# An antibody Fv against ThiS, substitution by substitution

Our target is the thiamine biosynthesis protein ThiS from Gammaproteobacteria: MEISVNGEVMTVPADVTTVAALIDRLDIAHRKYFIIEKNREVVMKEDYATEPVRANDCFEIVHFVGGG

Our starting antibody Fv, numbered sequentially along each chain, is: VH: EVQLVESGAEVKKPGSSVKVSCKASGGNFSRSSISWVRQAPGQGLEWMGRINVGPGLIRYAQKFQGRVTITADESTSTAYMELSSLRSEDTAVYYCARREKISPDSVKDYWGQGTTVTVSS VL: QSALTQPASVSGSLGQSVTISCTGTSSDVGRLGKVSWYQQHPGKAPNLMIYDNNRRSGVSNRFSGSKSGNTASLTISGLQAEDEADYYCSSFHSNSPDVFGGGTKLTVL

A model of the two together, with the target as the first chain:
Amino acid sequence: MEISVNGEVMTVPADVTTVAALIDRLDIAHRKYFIIEKNREVVMKEDYATEPVRANDCFEIVHFVGGG
Amino acid sequence: EVQLVESGAEVKKPGSSVKVSCKASGGNFSRSSISWVRQAPGQGLEWMGRINVGPGLIRYAQKFQGRVTITADESTSTAYMELSSLRSEDTAVYYCARREKISPDSVKDYWGQGTTVTVSS
Amino acid sequence: QSALTQPASVSGSLGQSVTISCTGTSSDVGRLGKVSWYQQHPGKAPNLMIYDNNRRSGVSNRFSGSKSGNTASLTISGLQAEDEADYYCSSFHSNSPDVFGGGTKLTVL
């Protein structure tokens, strides 16, 4: 299925059904601080395992550099 | 009940700045996004920018980059939009709009009453 | 500038159906575009009717959204006098700002 990540269209396997699975496929789980938006809305870290990934979803992965 | 109340009407001179407030009540302000949308007399809607309140993530429309500043204060549940270097074409009604996610497929969308800003020369 | 093209006005008779179009690029409206529809009565704030082809809770089932190719459509069936308003499409995709169409004035005859 096709999704968008940071303005780039990519094809992901159909078994990438959660944001957690997407994070693993993108190999970003090791990064210290990041924020994920799905369709303009933040996905909270506690929701990664249950938040769905569907065809044509738009993701923004924002790297947060410490300090508020 | 969720409500958004914007600050009162403003009359400004060219070259000055205006700061519009948007007080939210009800719901979870930290999980909301707040957008600012303006509408000039007899014209359409124009998106200015958005803040995701909790993380403080801000996006601006390119047209307003450098002139608009959007902030939020979680302690008062209030969002702000400041527009600088005002011109006569900035005369408009300025809306804040609050969006809260209900489920992956459902959102709630709330709008303030609008703030009329008049830039007179 | 609007990347979304709407007709300036449409009209229909009471009880009939009308369709308002919103045409953009494949990225703004096509497969990856997320299109919403707002209704605005004079002197009032806009009201979200359709979010990505899903009708908002509490909105009459006379309102429906659809998309084909690079055109999104709002269809209003069983026209009533209170449907007379301005209608805006909006869209986004990754990294793009939200954009609004130019708006369509619906007149109910």
């Amino acid at each position: 299925m096709e999704i968008s990540v940071n303005g780039e269209v990519m094809t992901v396997p159909a078994d990438v059904t959660t944001v957690a699975a997407l994070i693993d496929r993108l190999d970003i789980a090791h990064r210290k601080y990041f924020i994920i938006e799905k369709n303009r809305e933040v996905v909270m870290k506690e929701d990664y395992a249950t938040e769905p990934v569907r065809a044509n979803d738009c993701f923004e992965i924002v790297h947060f550099v410490g300090g508020g | 009940e969720v409500q958004l109340v914007e600050s009162g009407a403003e009359v400004k001179k060219p070259g000055s700045s205006v700061k519009v407030s948007c007080k939210a009540s009800g719901g979870n302000f930290s999980r909301s996004s707040i957008s600012w949308v303006r509408q000039a007399p007899g014209q359409g809607l124009e998106w200015m920018g958005r803040i995701n309140v909790g993380p403080g993530l801000i996006r601006y429309a390119q047209k307003f980059q450098g002139r608009v500043t959007i902030t939020a204060d979680e302690s008062t549940s209030t969002a702000y939009m400041e527009l600088s270097s005002l011109r006569s074409e900035d005369t408009a009604v300025y809306y804040c709009a609050r969006r809260e996610k209900i489920s992956p497929d459902s959102v709630k969308d709330y709008w303030g009453q609008g703030t009329t800003v008049t830039v007179s020369s | 500038q609007s990347a979304l093209t709407q007709p300036a006005s449409v009209s229909g008779s009471l009880g009939q159906s009308v369709t308002i179009s919103c045409t953009g690029t494949s990225s703004d409206v096509g497969r990856l575009g997320k299109v919403s529809w707002y209704q605005q009565h004079p002197g009032k704030a806009p009201n979200l009717m359709i979010y990505d082809n899903n009708r908002r809770s509490g909105v009459s089932n006379r309102f429906s959204g659809s998309k084909s190719g690079n055109t999104a459509s709002l269809t209003i069936s069983g026209l009533q006098a209170e449907d007379e308003a301005d209608y805006y499409c909006s869209s986004f995709h990754s990294n793009s700002p939200d954009v609004f169409g130019g708006g369509t004035k619906l007149t109910v005859l």

Every structure and outcome here comes from computer prediction, with nothing measured.

## The heavy-chain loops and CDR-L1

We begin with glutamine in place of both heavy-chain Arg50 and light-chain Leu32. The arginine forms a salt bridge with target Glu37 but lies against the like-charged target Arg40, and the leucine rests on target Asn56. The predicted grip stays about as it was, so we keep the starting design. The bridge goes, while light-chain Gln32 meets target Val9 and hydrogen-bonds to Asn56. A loss and a gain may be cancelling.

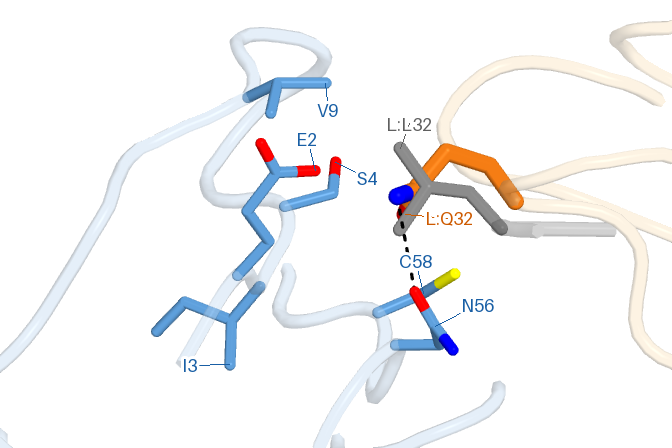
Glutamine (orange) in place of light-chain Leu32 (gray), with target residues including Val9 and Asn56 in blue. Here and below, any dashes link polar atoms that lie close in one sampled model; the description keeps to bonds found in a majority of the models.

Next comes leucine in place of heavy-chain Lys101, with tyrosine in place of light-chain Ser94. The lysine touches target Glu41 and pairs with Glu51, near Lys38; the serine has no steady partner. In this model, the variant appears worse at binding. It has no reliable pose, so we can only suspect the loss of a positive charge beside those glutamates.

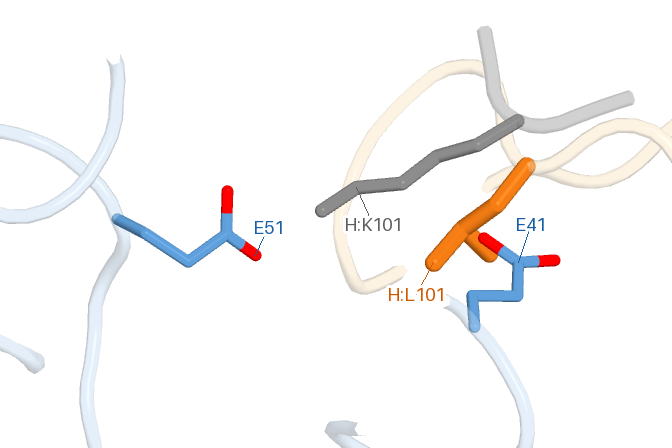
Leucine in place of heavy-chain Lys101, laid onto the earlier design's pose, with target Glu41 and Glu51.

Now take methionine in place of heavy-chain Asn52, which touches target Val42, and tyrosine in place of light-chain Arg31, which pairs with target Glu2 and makes a backbone hydrogen bond with Asn56. The predicted verdict is a worse binder. Again the pose is too uncertain to read, although tyrosine cannot supply arginine's salt bridge.

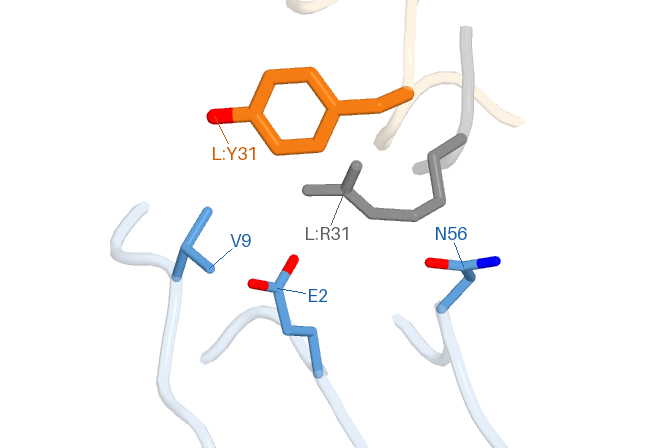
Tyrosine in place of light-chain Arg31, with target Glu2, Val9 and Asn56.

What about phenylalanine in place of light-chain Leu32, whose partner is target Asn56? This variant is predicted to gain affinity and becomes the running best. The ring lies across target Glu2, Ile3, Ser4, Val9, Asn56 and Cys58, and neighbouring light-chain Arg31 adds contacts with target Glu2 and Asn56. A broad, flat side chain seems to cover strand surface that leucine cannot reach.

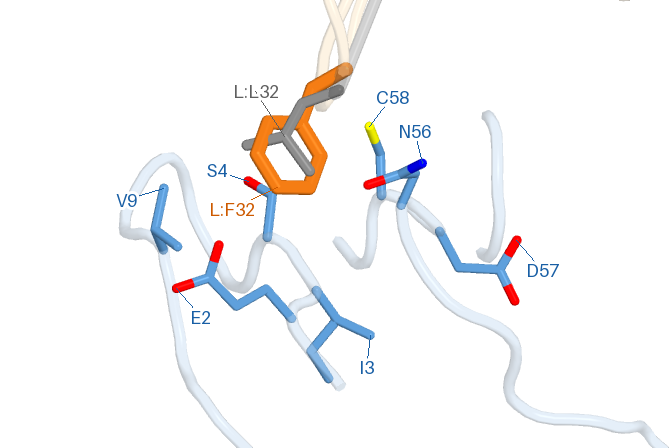
Phenylalanine in place of light-chain Leu32, with target residues including Ile3, Ser4, Val9 and Asn56.

## CDR-H2 and the light-chain loops

We move to valine in place of heavy-chain Pro55, which sits on target Ile35 and Val42, and threonine in place of light-chain His93, which has no lasting contact. With these substitutions, predicted affinity increases, and both are carried forward. The valine extends to target Met44, the threonine makes a backbone hydrogen bond with target Arg40, and heavy-chain Arg99 gains a salt bridge with target Glu41. Fuller hydrophobic cover plausibly helps, but we cannot divide the credit.

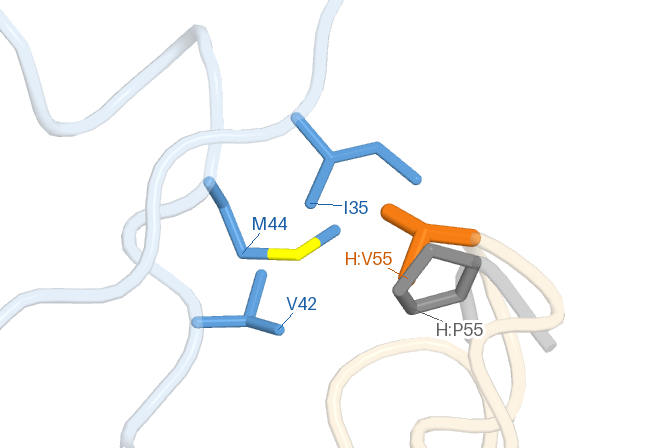
Valine in place of heavy-chain Pro55, with target Ile35, Val42 and Met44.

The binder next receives glutamate in place of light-chain Phe92, a ring lying against target Asn39, Arg40 and Cys58. Its modelled grip loosens, so phenylalanine stays. The glutamate gives up that packing and sits near target Glu41, where like charges probably repel.

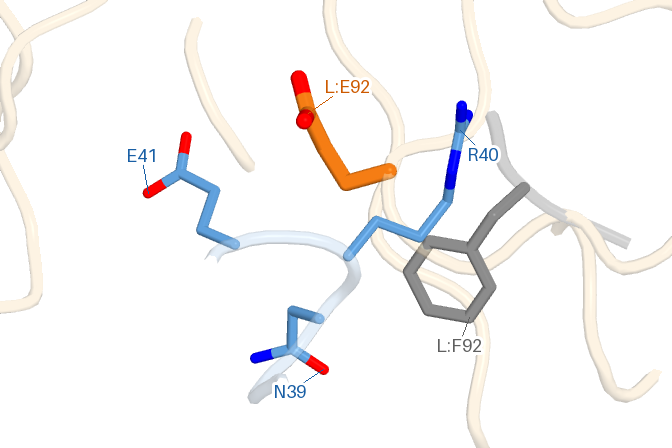
Glutamate in place of light-chain Phe92, the old binder laid onto the new pose, with target Asn39, Arg40 and Glu41.

Consider also glutamate in place of light-chain Phe32, which now covers target Ile3, Ser4, Val9 and Asn56. In this model, binding appears far worse, and we keep the ring. Of those contacts only Val9 survives, and heavy-chain Arg99 loses its bridge to target Glu41. The likely trouble is lost packing, compounded by a negative charge in the neighbourhood of target Glu2.

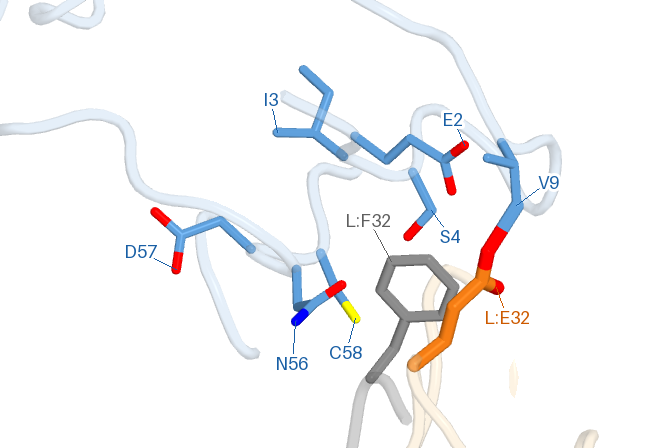
Glutamate in place of light-chain Phe32, with target residues including Glu2, Ile3, Ser4, Val9 and Asn56.

Back in CDR-H2, we have histidine in place of heavy-chain Asn52, which leans on target Val42. The prediction is a better binder, our new running best. Histidine keeps that contact and adds target Met44, so its ring probably covers more of this hydrophobic patch. The earlier methionine came with another substitution and cannot be judged separately.

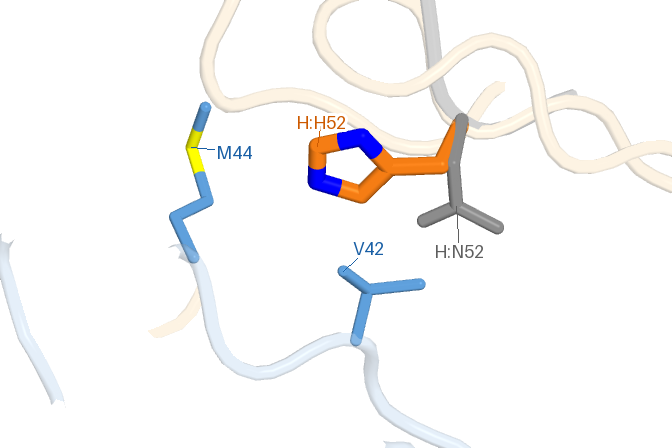
Histidine in place of heavy-chain Asn52, with target Val42 and Met44.

## Around the target's charged residues

The next variant has phenylalanine in place of both heavy-chain Ser33, which has no steady contact, and heavy-chain Arg50, which pairs with target Glu37. It is predicted to lose a great deal of affinity and is set aside. Both rings reach target Arg40, and heavy-chain Phe33 also meets target Glu41 and Val42, but the salt bridge is gone. Since the first variant tolerates losing that bridge, crowding may contribute here. Added contact need not mean a better fit.

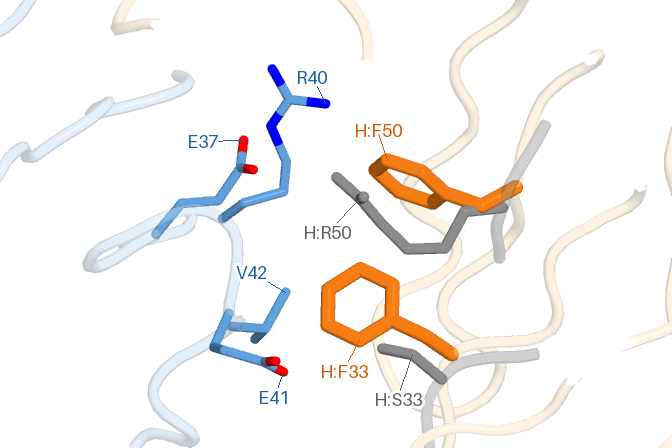
Phenylalanine in place of heavy-chain Ser33 and Arg50, with target Glu37, Arg40, Glu41 and Val42.

Suppose we put serine in place of heavy-chain Arg50 and asparagine in place of light-chain Arg31. These arginines bridge to target Glu37 and Glu2 respectively, and the latter hydrogen-bonds to target Asn56. In that event affinity is expected to decrease, so both stay. The serine finds no steady partner and the asparagine only grazes target Asn56. Giving up both charge pairs is the likely cost.

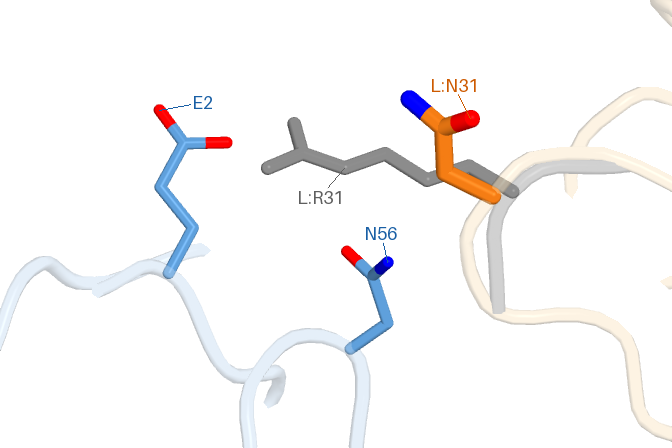
Asparagine in place of light-chain Arg31, with target Glu2 and Asn56.

Now the binder takes tyrosine in place of heavy-chain Asp105, which pairs with target Arg54, and methionine in place of light-chain Phe92, which rests on target Asn39, Arg40 and Cys58. Its computed grip weakens, and neither is kept. The tyrosine just brushes target Pro52, while the methionine makes only a backbone hydrogen bond with target Arg40. That seems a poor return for a salt bridge and a packed ring.

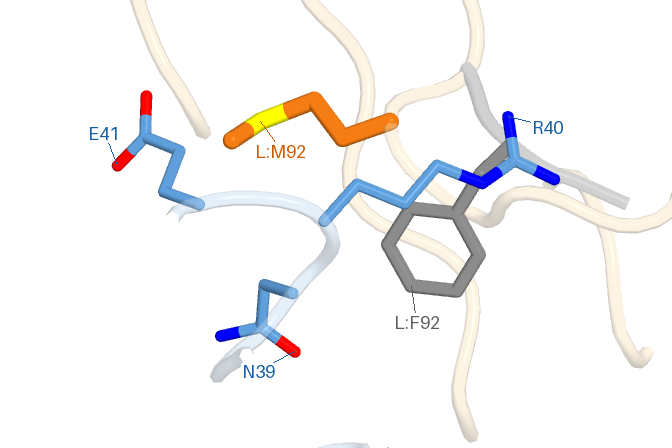
Methionine in place of light-chain Phe92, the old binder laid onto the new pose, with target Asn39, Arg40 and Glu41.

Then comes glutamine in place of light-chain Ser90, which has no regular contact with the target. Modelled binding appears no better or worse, and the running best stands. Glutamine finds no partner either, which presumably explains it.

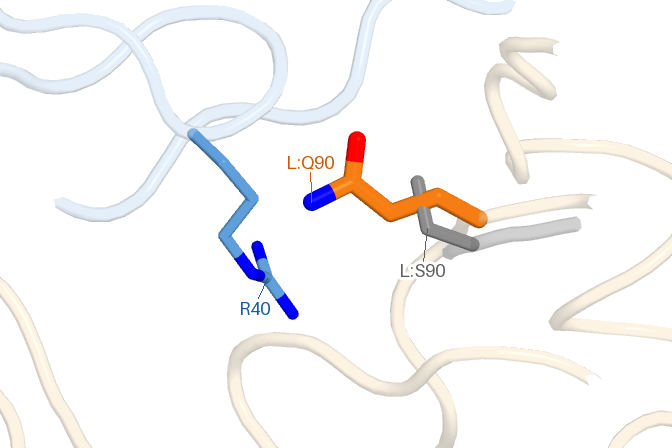
Glutamine in place of light-chain Ser90, with target Arg40.

Here is asparagine in place of heavy-chain Ser33, another serine without a steady partner. The prediction reads as a worse binder, so serine remains. Asparagine only skims target Arg40 and Glu41, which explains little. Together with the phenylalanine variant, though, it suggests that space here is limited.

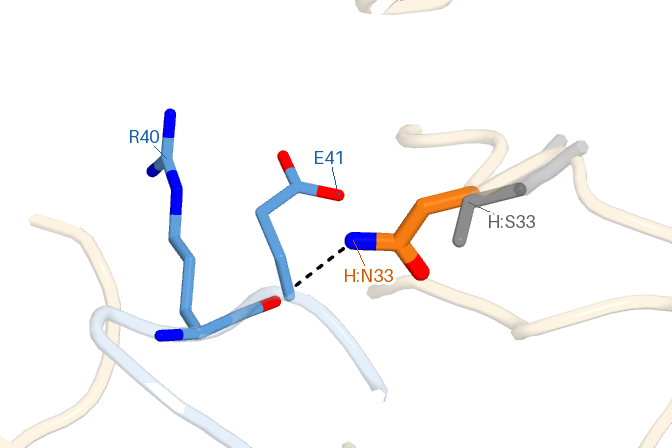
Asparagine in place of heavy-chain Ser33, with target Arg40 and Glu41.

We turn to tyrosine in place of heavy-chain Leu57, which lies on target Ile35 and Glu37, and serine in place of heavy-chain Arg99, the partner of target Glu41. This variant is predicted to lose affinity and is dropped. Tyrosine adds target Val62 and Phe64, but serine hardly reaches Glu41, and light-chain Phe92 slips off target Asn39. The lost salt bridge may outweigh the new packing, though we have not seen tyrosine alone.

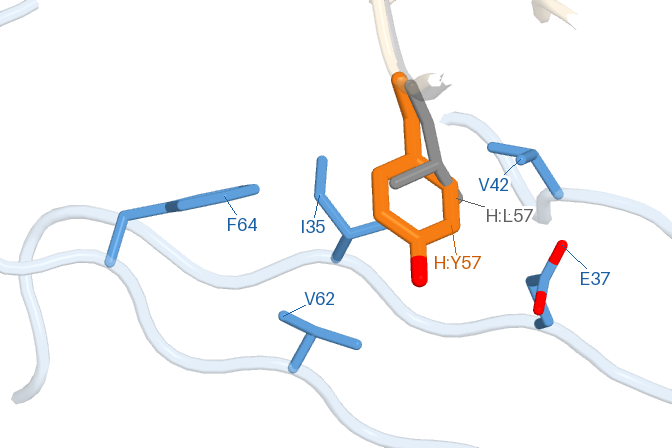
Tyrosine in place of heavy-chain Leu57, with target residues including Ile35, Glu37, Val62 and Phe64.

## The light-chain side and its surroundings

Try proline in place of light-chain Ser57, a CDR-L2 residue clear of the target. With this substitution, affinity is expected to stay about level, and we retain serine. Proline makes no steady contact either, so the position is probably too remote to matter much.

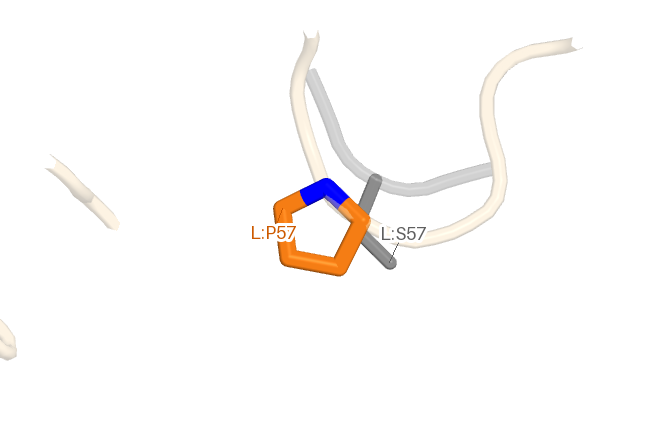
Proline in place of light-chain Ser57, with no target residue near enough to draw.

The binder is next given serine in place of light-chain Phe32 and isoleucine in place of light-chain Phe92. The first ring covers target Ile3, Ser4, Val9 and Asn56, and the second target Asn39, Arg40 and Cys58. The predicted grip loosens, and both rings stay. Serine merely grazes target Asn39, Asn56 and Cys58, isoleucine settles on target Glu41, and light-chain Lys34 loses a hydrogen bond to the backbone of target Asn56. Smaller side chains apparently cannot cover the same surfaces.

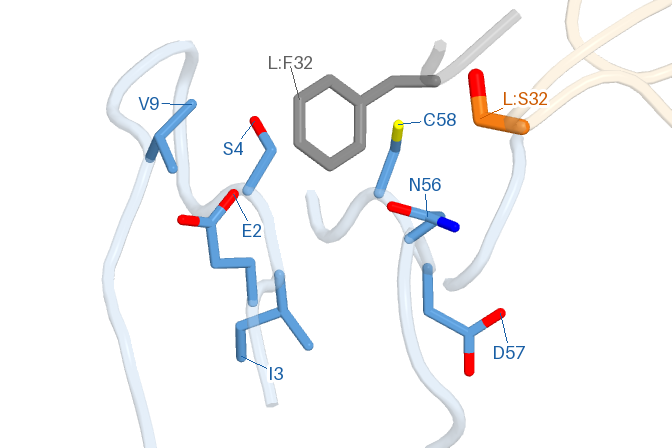
Serine in place of light-chain Phe32, with target residues including Ile3, Ser4, Val9, Asn56 and Cys58.

Now consider glutamate in place of heavy-chain Asp109, which has no steady contact, and leucine in place of light-chain Pro97, which brushes target Arg40. In this model, binding appears better, and both are carried forward. Neither new residue holds the target, but light-chain Asp52 gains a salt bridge with target Arg40, and light-chain Ser96 lies against that arginine and hydrogen-bonds to target Glu37. Removing proline might let CDR-L3 settle differently, although neither substitution is tested alone.

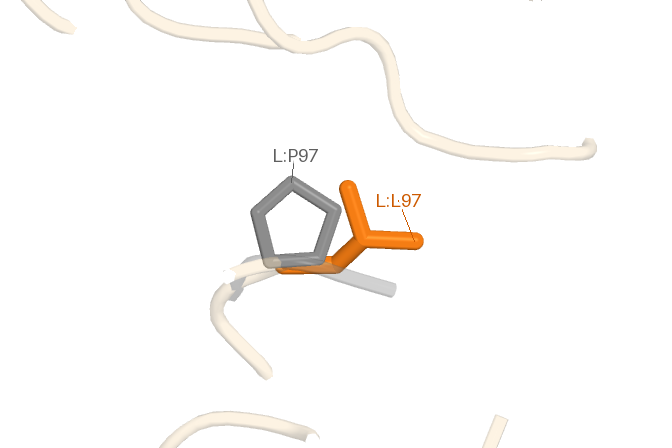
Leucine in place of light-chain Pro97, with no target residue near enough to draw.

## The interface as a whole

That variant is the overall best, predicted to bind far better than the start, with a confidently modelled interface. It carries heavy-chain His52, Val55 and Glu109, and light-chain Phe32, Thr93 and Leu97.

Its sequence is: VH: EVQLVESGAEVKKPGSSVKVSCKASGGNFSRSSISWVRQAPGQGLEWMGRIHVGVGLIRYAQKFQGRVTITADESTSTAYMELSSLRSEDTAVYYCARREKISPDSVKEYWGQGTTVTVSS VL: QSALTQPASVSGSLGQSVTISCTGTSSDVGRFGKVSWYQQHPGKAPNLMIYDNNRRSGVSNRFSGSKSGNTASLTISGLQAEDEADYYCSSFTSNSLDVFGGGTKLTVL

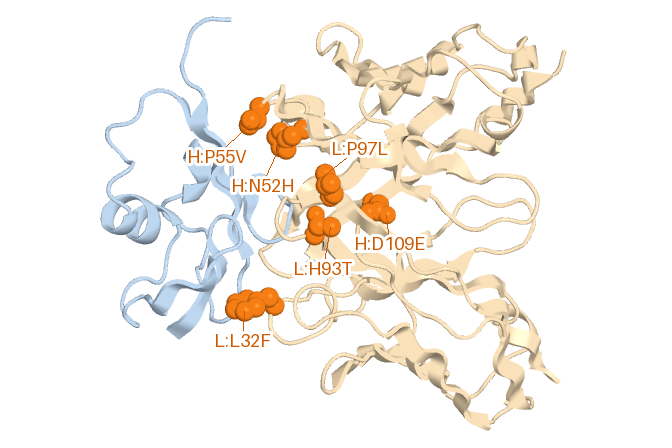
The whole final complex, with the target pale blue, the binder pale orange and side chains that differ from the start as orange spheres.

So what does ThiS want from a binder? The predictions favor aromatic rings at light-chain 32, over target Ile3, Ser4, Val9 and Asn56, and at light-chain 92, against target Asn39, Arg40 and Cys58. They favor covering target Ile35, Val42 and Met44 with histidine at heavy-chain 52 and probably valine at heavy-chain 55.

Around this packing, they favor complementary charges, though the evidence comes from paired substitutions: heavy-chain Arg50 for target Glu37, heavy-chain Arg99 and Lys101 near target Glu41, light-chain Arg31 for target Glu2, and heavy-chain Asp105 for target Arg54. Light-chain Thr93 and Leu97 and heavy-chain Glu109 are likewise supported only as members of pairs.

They argue against acidic or smaller replacements for the light-chain rings, against enlarging heavy-chain Ser33, and against trading salt bridges for extra bulk.